Interviewer: The target is the addiction module antidote protein: MSKSERKFSSSVSHDEAVVKMLRENPSYAQLYLQVALDEIYEDQGIPAYLIALRRVIESRGGIGEIAAKSGLSRQQLYRTLSDNGNPTLTTLMKVTRAAGVKLFDSTVK

The starting nanobody, numbered sequentially along its chain: QLQLVESGGGLVQAGGSMRLSCAASRNLKFNSMGWHRQAPGKQRELVAKISDGDTYYADSVKGRFTISRDNTKNTVYLQMNSLKVEDTAVYYCAANDFLFERTYWGQGTQVTVSS

All structures and binding effects here are computed predictions rather than measurements.

The first round gives the binder histidine in place of Arg26 and tryptophan in place of both Glu101 and Arg102. What happens?

Designer: It is predicted to bind more weakly, so the start remains our baseline, the best design so far. Both arginines form salt bridges with target Glu39, and Glu101 touches target His14. Losing positive charge may hurt, but the variant cannot be placed reliably, leaving its contacts unknown.

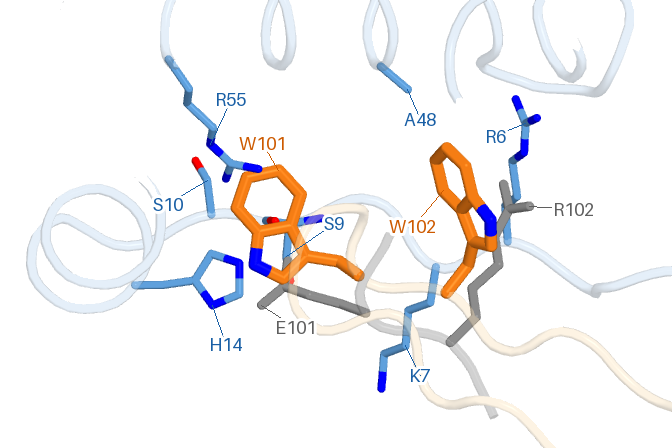
Tryptophans in place of Glu101 and Arg102, with old side chains gray, new ones orange, and target residues, including Arg6 and His14, blue. Here and below, any dashes link polar atoms that lie close in one sampled model; the description keeps to bonds found in a majority of the models.

Interviewer: What about phenylalanine in place of Leu28, asparagine in place of Tyr56 and leucine in place of Phe100?

Designer: This is predicted to bind more tightly and becomes the baseline. In the CDR1 loop, Phe28 meets target Tyr28, Leu31 and Val35, whereas leucine had no lasting contact. Leu100 adds target Tyr32, and position 56 stays out of contact. The pose shifts, and binder Arg26 trades target Glu39 for Asp38. Extra hydrophobic packing may help, though no change is isolated.

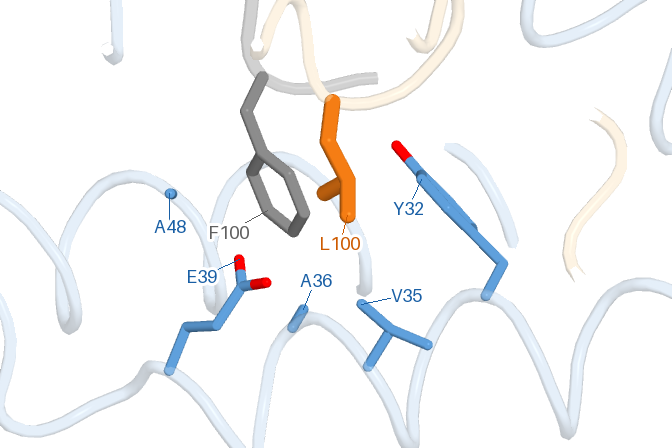
Leucine in place of Phe100, with target Tyr32, Val35 and Ala36.

Interviewer: And tryptophan in place of Phe98, in the CDR3 loop?

Designer: The variant is predicted to bind more weakly and is set aside. Either ring lies against target His14, Ala17 and Val18. The hydrogen bond to His14 no longer comes from the binder's backbone, but such similar contacts explain little.

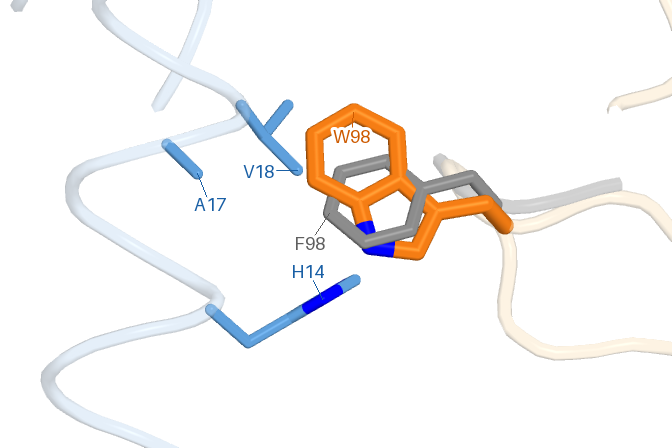
Tryptophan in place of Phe98, with target His14, Ala17 and Val18.

Interviewer: How about tyrosine in place of Phe28, methionine in place of Leu99 and phenylalanine in place of Leu100?

Designer: The combination is predicted to bind more tightly and is carried forward. Positions 28 and 100 keep their partners. Met99 retains leucine's packing against target Val18, Met21, Tyr28 and Tyr32 and adds Leu22, while a backbone hydrogen bond to target Arg55 goes. Longer, flexible methionine may fill this hydrophobic patch better, although the credit cannot be divided.

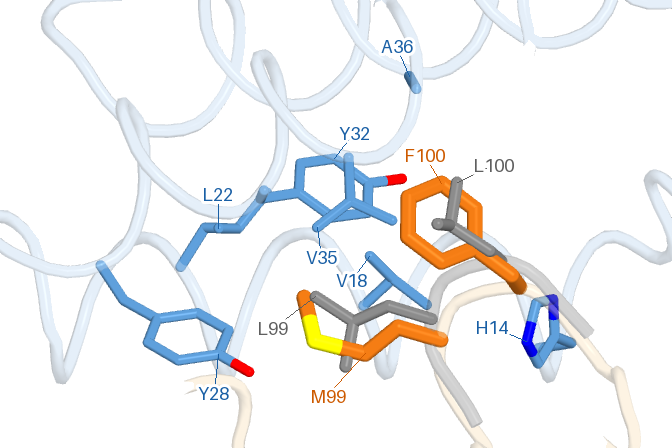
Methionine in place of Leu99 and phenylalanine in place of Leu100, with target Leu22, Tyr32 and Val35.

Interviewer: Alanine in place of Arg26, aspartate in place of Asn27 and methionine in place of Phe100?

Designer: That design is predicted to bind far more weakly, so the baseline stands. Ala26 loses arginine's salt bridge to target Asp38 and hydrogen bond to the target's Val108 backbone. Asp27 lacks asparagine's hydrogen bonds to target Lys109. Met100 keeps the ring's partners, which suggests the trouble lies in CDR1.

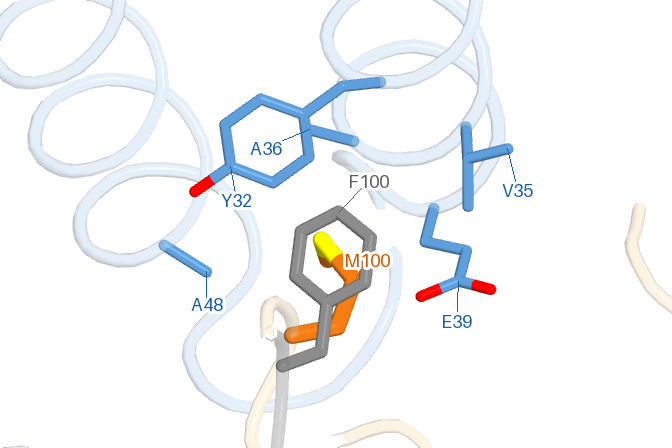
Methionine in place of Phe100, with target Tyr32, Val35 and Ala36.

Interviewer: What comes of alanine in place of Phe98, aspartate in place of Glu101 and isoleucine in place of Thr103?

Designer: Predicted binding is much weaker, and none is kept. Ala98 only grazes target His14, giving up Ala17 and Met21. The shorter Asp101 loses a hydrogen bond to target Ser9 and packing against His14. Ile103 preserves a backbone hydrogen bond with target Glu5, so the shortened side chains are likelier causes.

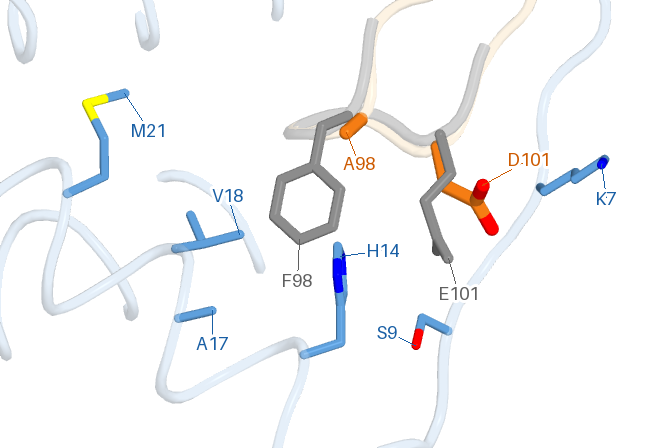
Alanine in place of Phe98 and aspartate in place of Glu101, with target Ser9, His14 and Met21.

Interviewer: And phenylalanine in place of binder Tyr28, glycine in place of Asp52 and leucine in place of Met99?

Designer: This one is predicted to bind far more weakly and is dropped. In the baseline, positions 28 and 99 rest against the target's helices, while Asp52 has no stable contact. Glycine might loosen the CDR2 loop, but without a dependable pose the cause is unclear.

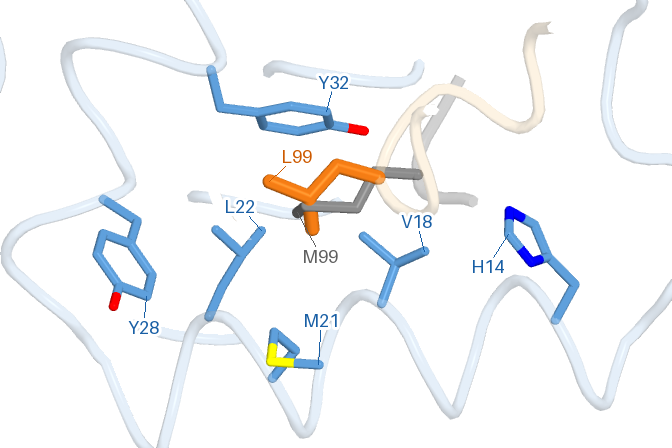
Leucine in place of Met99, with target Val18, Leu22 and Tyr32.

Interviewer: What does alanine in place of Phe98 do alone?

Designer: It greatly weakens predicted binding, so Phe98 stays. The backbone hydrogen bond to target His14 survives, but packing against His14, Ala17 and Met21 disappears and the pose shifts. A methyl group apparently cannot cover this helix face as a ring does.

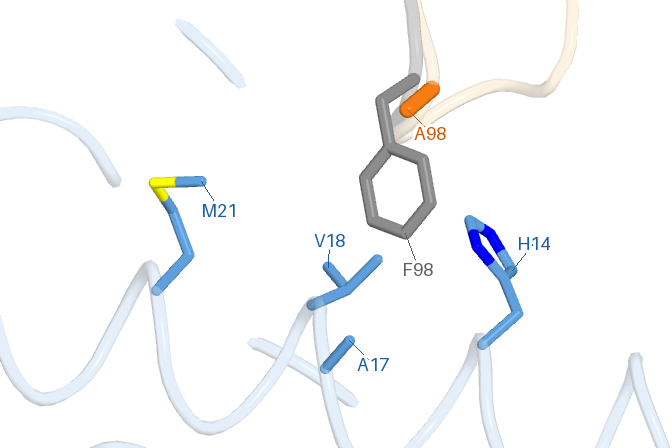
Alanine in place of Phe98, with target His14, Ala17 and Met21.

Interviewer: Leucine in place of both Lys29 and Met99, with aspartate in place of Glu101?

Designer: The nanobody is predicted to bind much more weakly, leaving the baseline unchanged. There, Lys29's backbone hydrogen-bonds to target Tyr28, Met99 fills the hydrophobic patch, and Glu101 reaches target Ser9 and His14. No trustworthy pose emerges to show which interaction suffers.

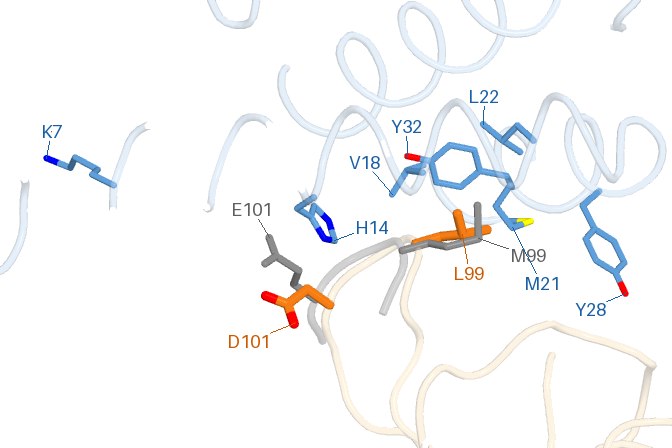
Leucine in place of Met99 and aspartate in place of Glu101, with target His14, Leu22 and Tyr32.

Interviewer: How does glycine in place of Arg102 fare?

Designer: It is predicted to bind more weakly, so arginine remains. Arg102 forms salt bridges with target Glu39 and Glu42 and a hydrogen bond to Ser4, while glycine merely brushes target Glu5. Those acidic partners seem to favor a long, positive side chain, even with target Arg6 nearby.

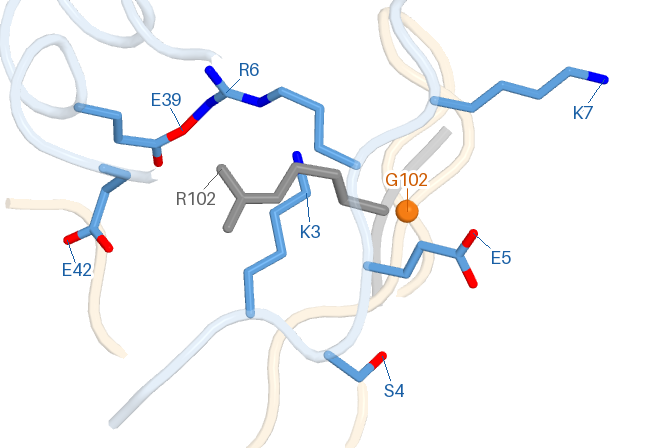
Glycine in place of Arg102, with target Ser4, Glu39 and Glu42.

Interviewer: What about aspartate in place of Asn27 with tryptophan in place of Phe98?

Designer: The pair is predicted to bind more tightly, giving a new baseline. Asp27 keeps the backbone pairing with target Lys109, whose positive charge may suit it. Trp98 retains phenylalanine's contacts and adds target Val18. Each change appeared earlier in a variant with weaker predicted binding, so their value probably depends on the surrounding residues.

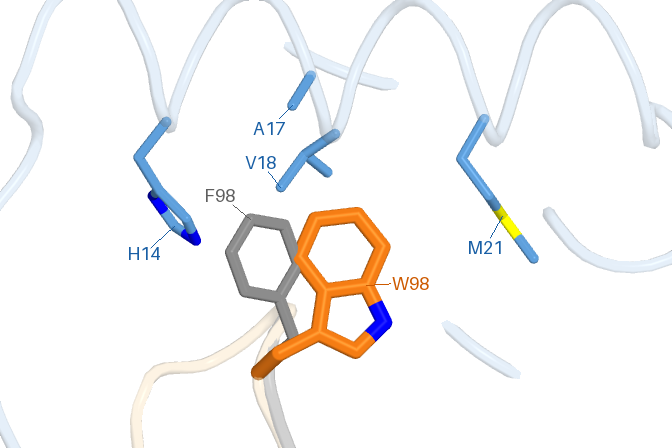
Tryptophan in place of Phe98, with target His14, Ala17, Val18 and Met21.

Interviewer: Glycine in place of Arg26, asparagine in place of Asp27 and aspartate in place of Glu101?

Designer: Modelled binding is far weaker, and the baseline holds. Glycine cannot reproduce Arg26's salt bridge with target Asp38, a plausible cost. The other changes alter residues touching target Lys109 and His14, but the new pose is too uncertain to interpret.

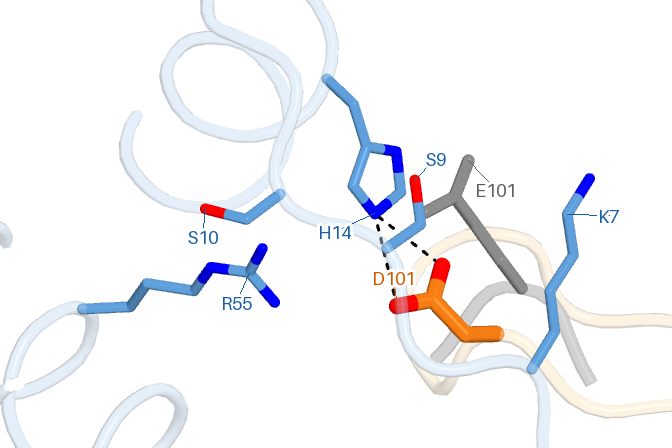
Aspartate in place of Glu101, with target Lys7, Ser9 and His14.

Interviewer: And tryptophan in place of Arg26, serine in place of binder Tyr28 and aspartate in place of Tyr104?

Designer: The result is predicted to bind far more weakly and is discarded. It sits differently, with Trp26 against target Leu31 and arginine's bonds to Asp38 and Val108 gone. Ser28 and Asp104 make no sustained contact. Tyr104 had hydrogen-bonded to target Glu39, which may repel aspartate.

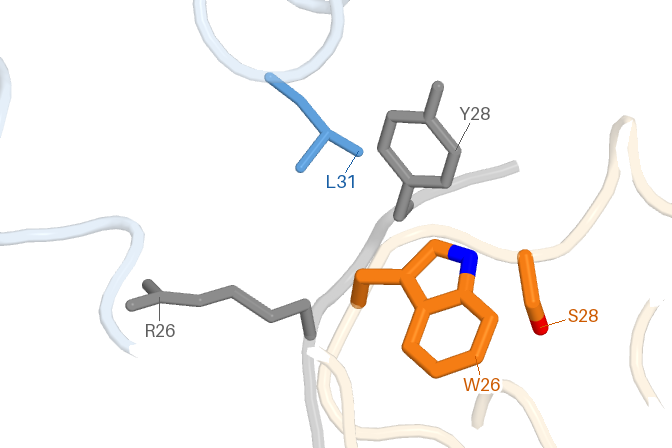
Tryptophan in place of Arg26 and serine in place of binder Tyr28, with target Leu31 and the old binder overlaid on the new pose.

Interviewer: What follows from leucine in place of binder Tyr28, tyrosine in place of Met99 and valine in place of Phe100?

Designer: Predicted binding weakens sharply, so nothing carries forward. The original residues cover the target's hydrophobic surface, including Leu22, Tyr32 and Val35. Rigid tyrosine may fit poorly where methionine bends, and valine offers less surface than phenylalanine, but there is no reliable pose to check this against.

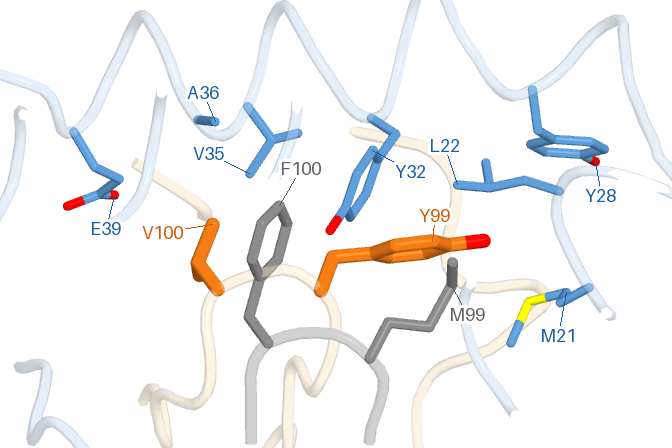
Tyrosine in place of Met99 and valine in place of Phe100, with target Leu22, Tyr32 and Val35.

Interviewer: And asparagine in place of binder Tyr28, alone?

Designer: It is predicted to bind more tightly and becomes the baseline. Tyrosine lay against target Tyr28, Leu31 and Val35, which asparagine only skims, while binder Lys29 gains packing against target Tyr28. The contacts do not readily explain the gain, but a ring here appears dispensable.

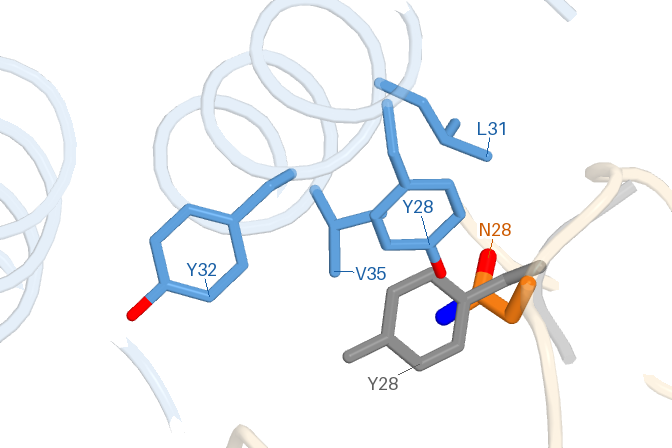
Asparagine in place of binder Tyr28, with target Tyr28, Leu31 and Val35.

Interviewer: Glutamate in place of Asn28, with tryptophan in place of Tyr104?

Designer: This version is predicted to bind much more weakly, and neither change stays. Asn28 makes only light contact, whereas Tyr104 hydrogen-bonds to target Glu39. Added charge or bulk could be responsible, but the variant's placement is unresolved.

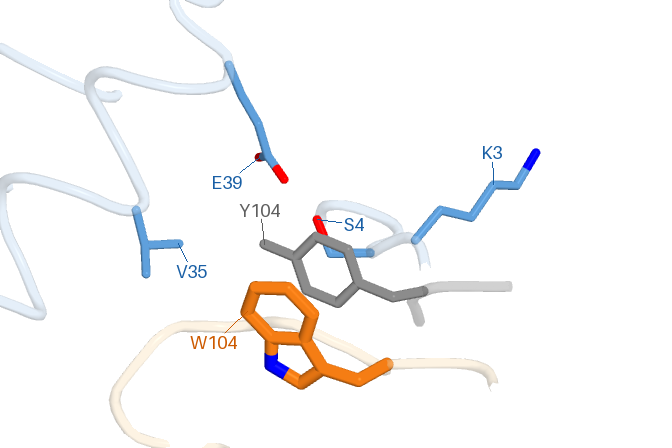
Tryptophan in place of Tyr104, with target Val35 and Glu39.

Interviewer: How about phenylalanine in place of Asp27 and lysine in place of both Glu101 and Tyr104?

Designer: Binding is predicted to be far weaker, so the baseline is retained. Phe27 loses aspartate's salt bridge and backbone pairing with target Lys109. Lys101 still touches target His14, and Lys104 exchanges target Glu39 for a salt bridge with Glu42. The pose shifts, and that new bridge apparently cannot offset the losses.

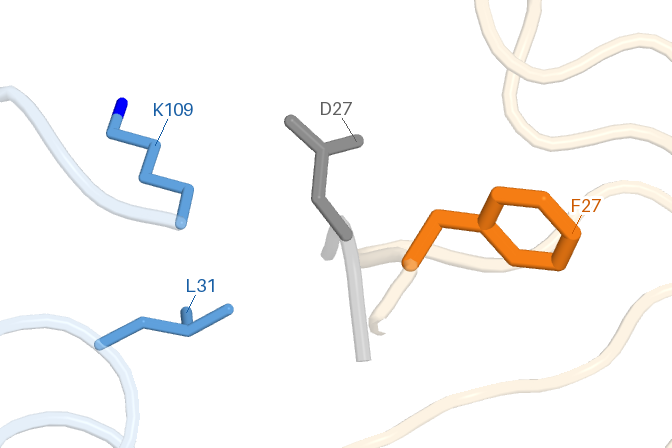
Phenylalanine in place of Asp27, with target Leu31 and Lys109.

Interviewer: Histidine in place of Arg26, tyrosine in place of Lys29 and asparagine in place of Phe100?

Designer: That set is predicted to bind far more weakly and is left behind. Mostly neutral histidine may pair poorly with target Asp38, and polar asparagine may not suit Phe100's hydrophobic site. Lys29's packing against target Met21 and Tyr28 could also suffer. With no credible pose, these remain inferences.

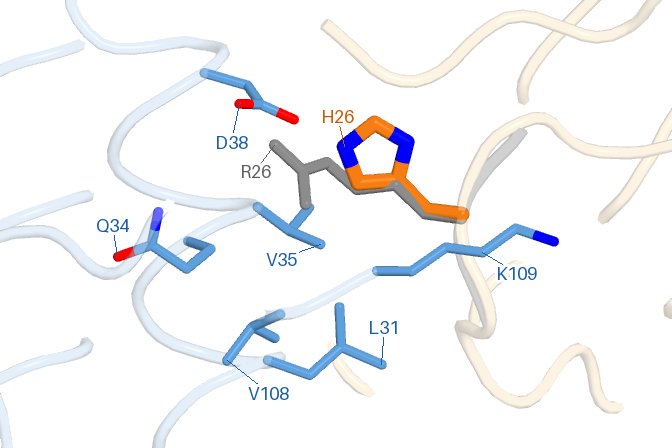
Histidine in place of Arg26, overlaid on the earlier design's pose, with target Asp38, Val108 and Lys109.

Interviewer: What about alanine in place of Phe100?

Designer: It is predicted to bind more weakly, so phenylalanine stays. The ring covers target Tyr32, Val35 and Ala36, while alanine scarcely reaches Val35. Binder Trp98 also loses its hydrogen bond to target His14 and contact with Met21, suggesting that bulk at position 100 helps seat the loop.

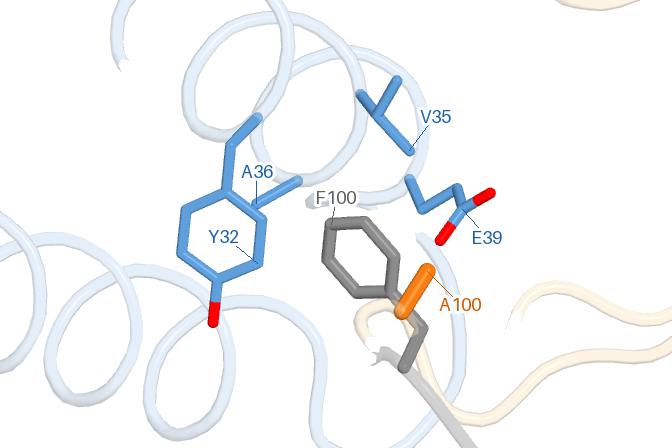
Alanine in place of Phe100, with target Tyr32, Val35 and Ala36.

Interviewer: Which design is best overall?

Designer: The baseline carrying Asp27, Asn28, Asn56, Trp98 and Met99, which is predicted to bind far more tightly than the start: QLQLVESGGGLVQAGGSMRLSCAASRDNKFNSMGWHRQAPGKQRELVAKISDGDTNYADSVKGRFTISRDNTKNTVYLQMNSLKVEDTAVYYCAANDWMFERTYWGQGTQVTVSS

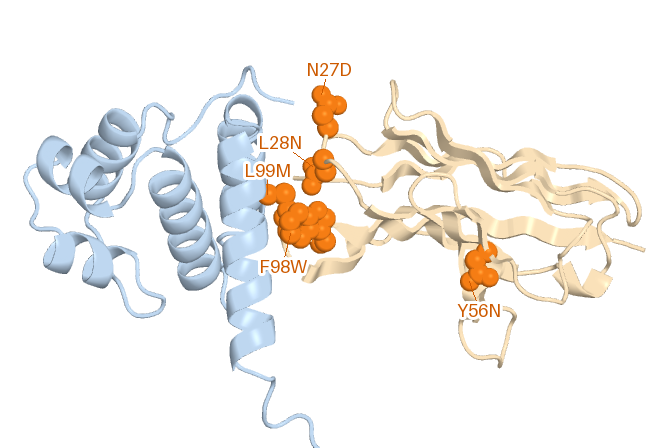
The whole final complex, with the target pale blue, the binder pale orange and side chains that differ from the start as orange spheres.

Interviewer: What does this target want from a binder?

Designer: The predictions favor a hydrophobic CDR3 stretch against the target's helices. That means an aromatic ring at binder position 98 for target His14, Ala17, Val18 and Met21, flexible methionine at 99 reaching target Leu22, and a large nonpolar residue at 100 over target Tyr32, Val35 and Ala36.

Around that core, they favor complementary polar groups: binder Arg26 for target Asp38, binder Asp27 for target Lys109, binder Arg102 for target Glu39 and Glu42, and binder Tyr104 hydrogen-bonding to that same Glu39. At binder position 28, asparagine is preferred to tyrosine despite making less contact.

The clearest things to avoid are alanine at 98 or 100 and glycine at 102, since each alone weakens predicted binding. Replacing Arg26, Glu101 or Tyr104 also looks unfavorable, though that evidence comes only from combined changes.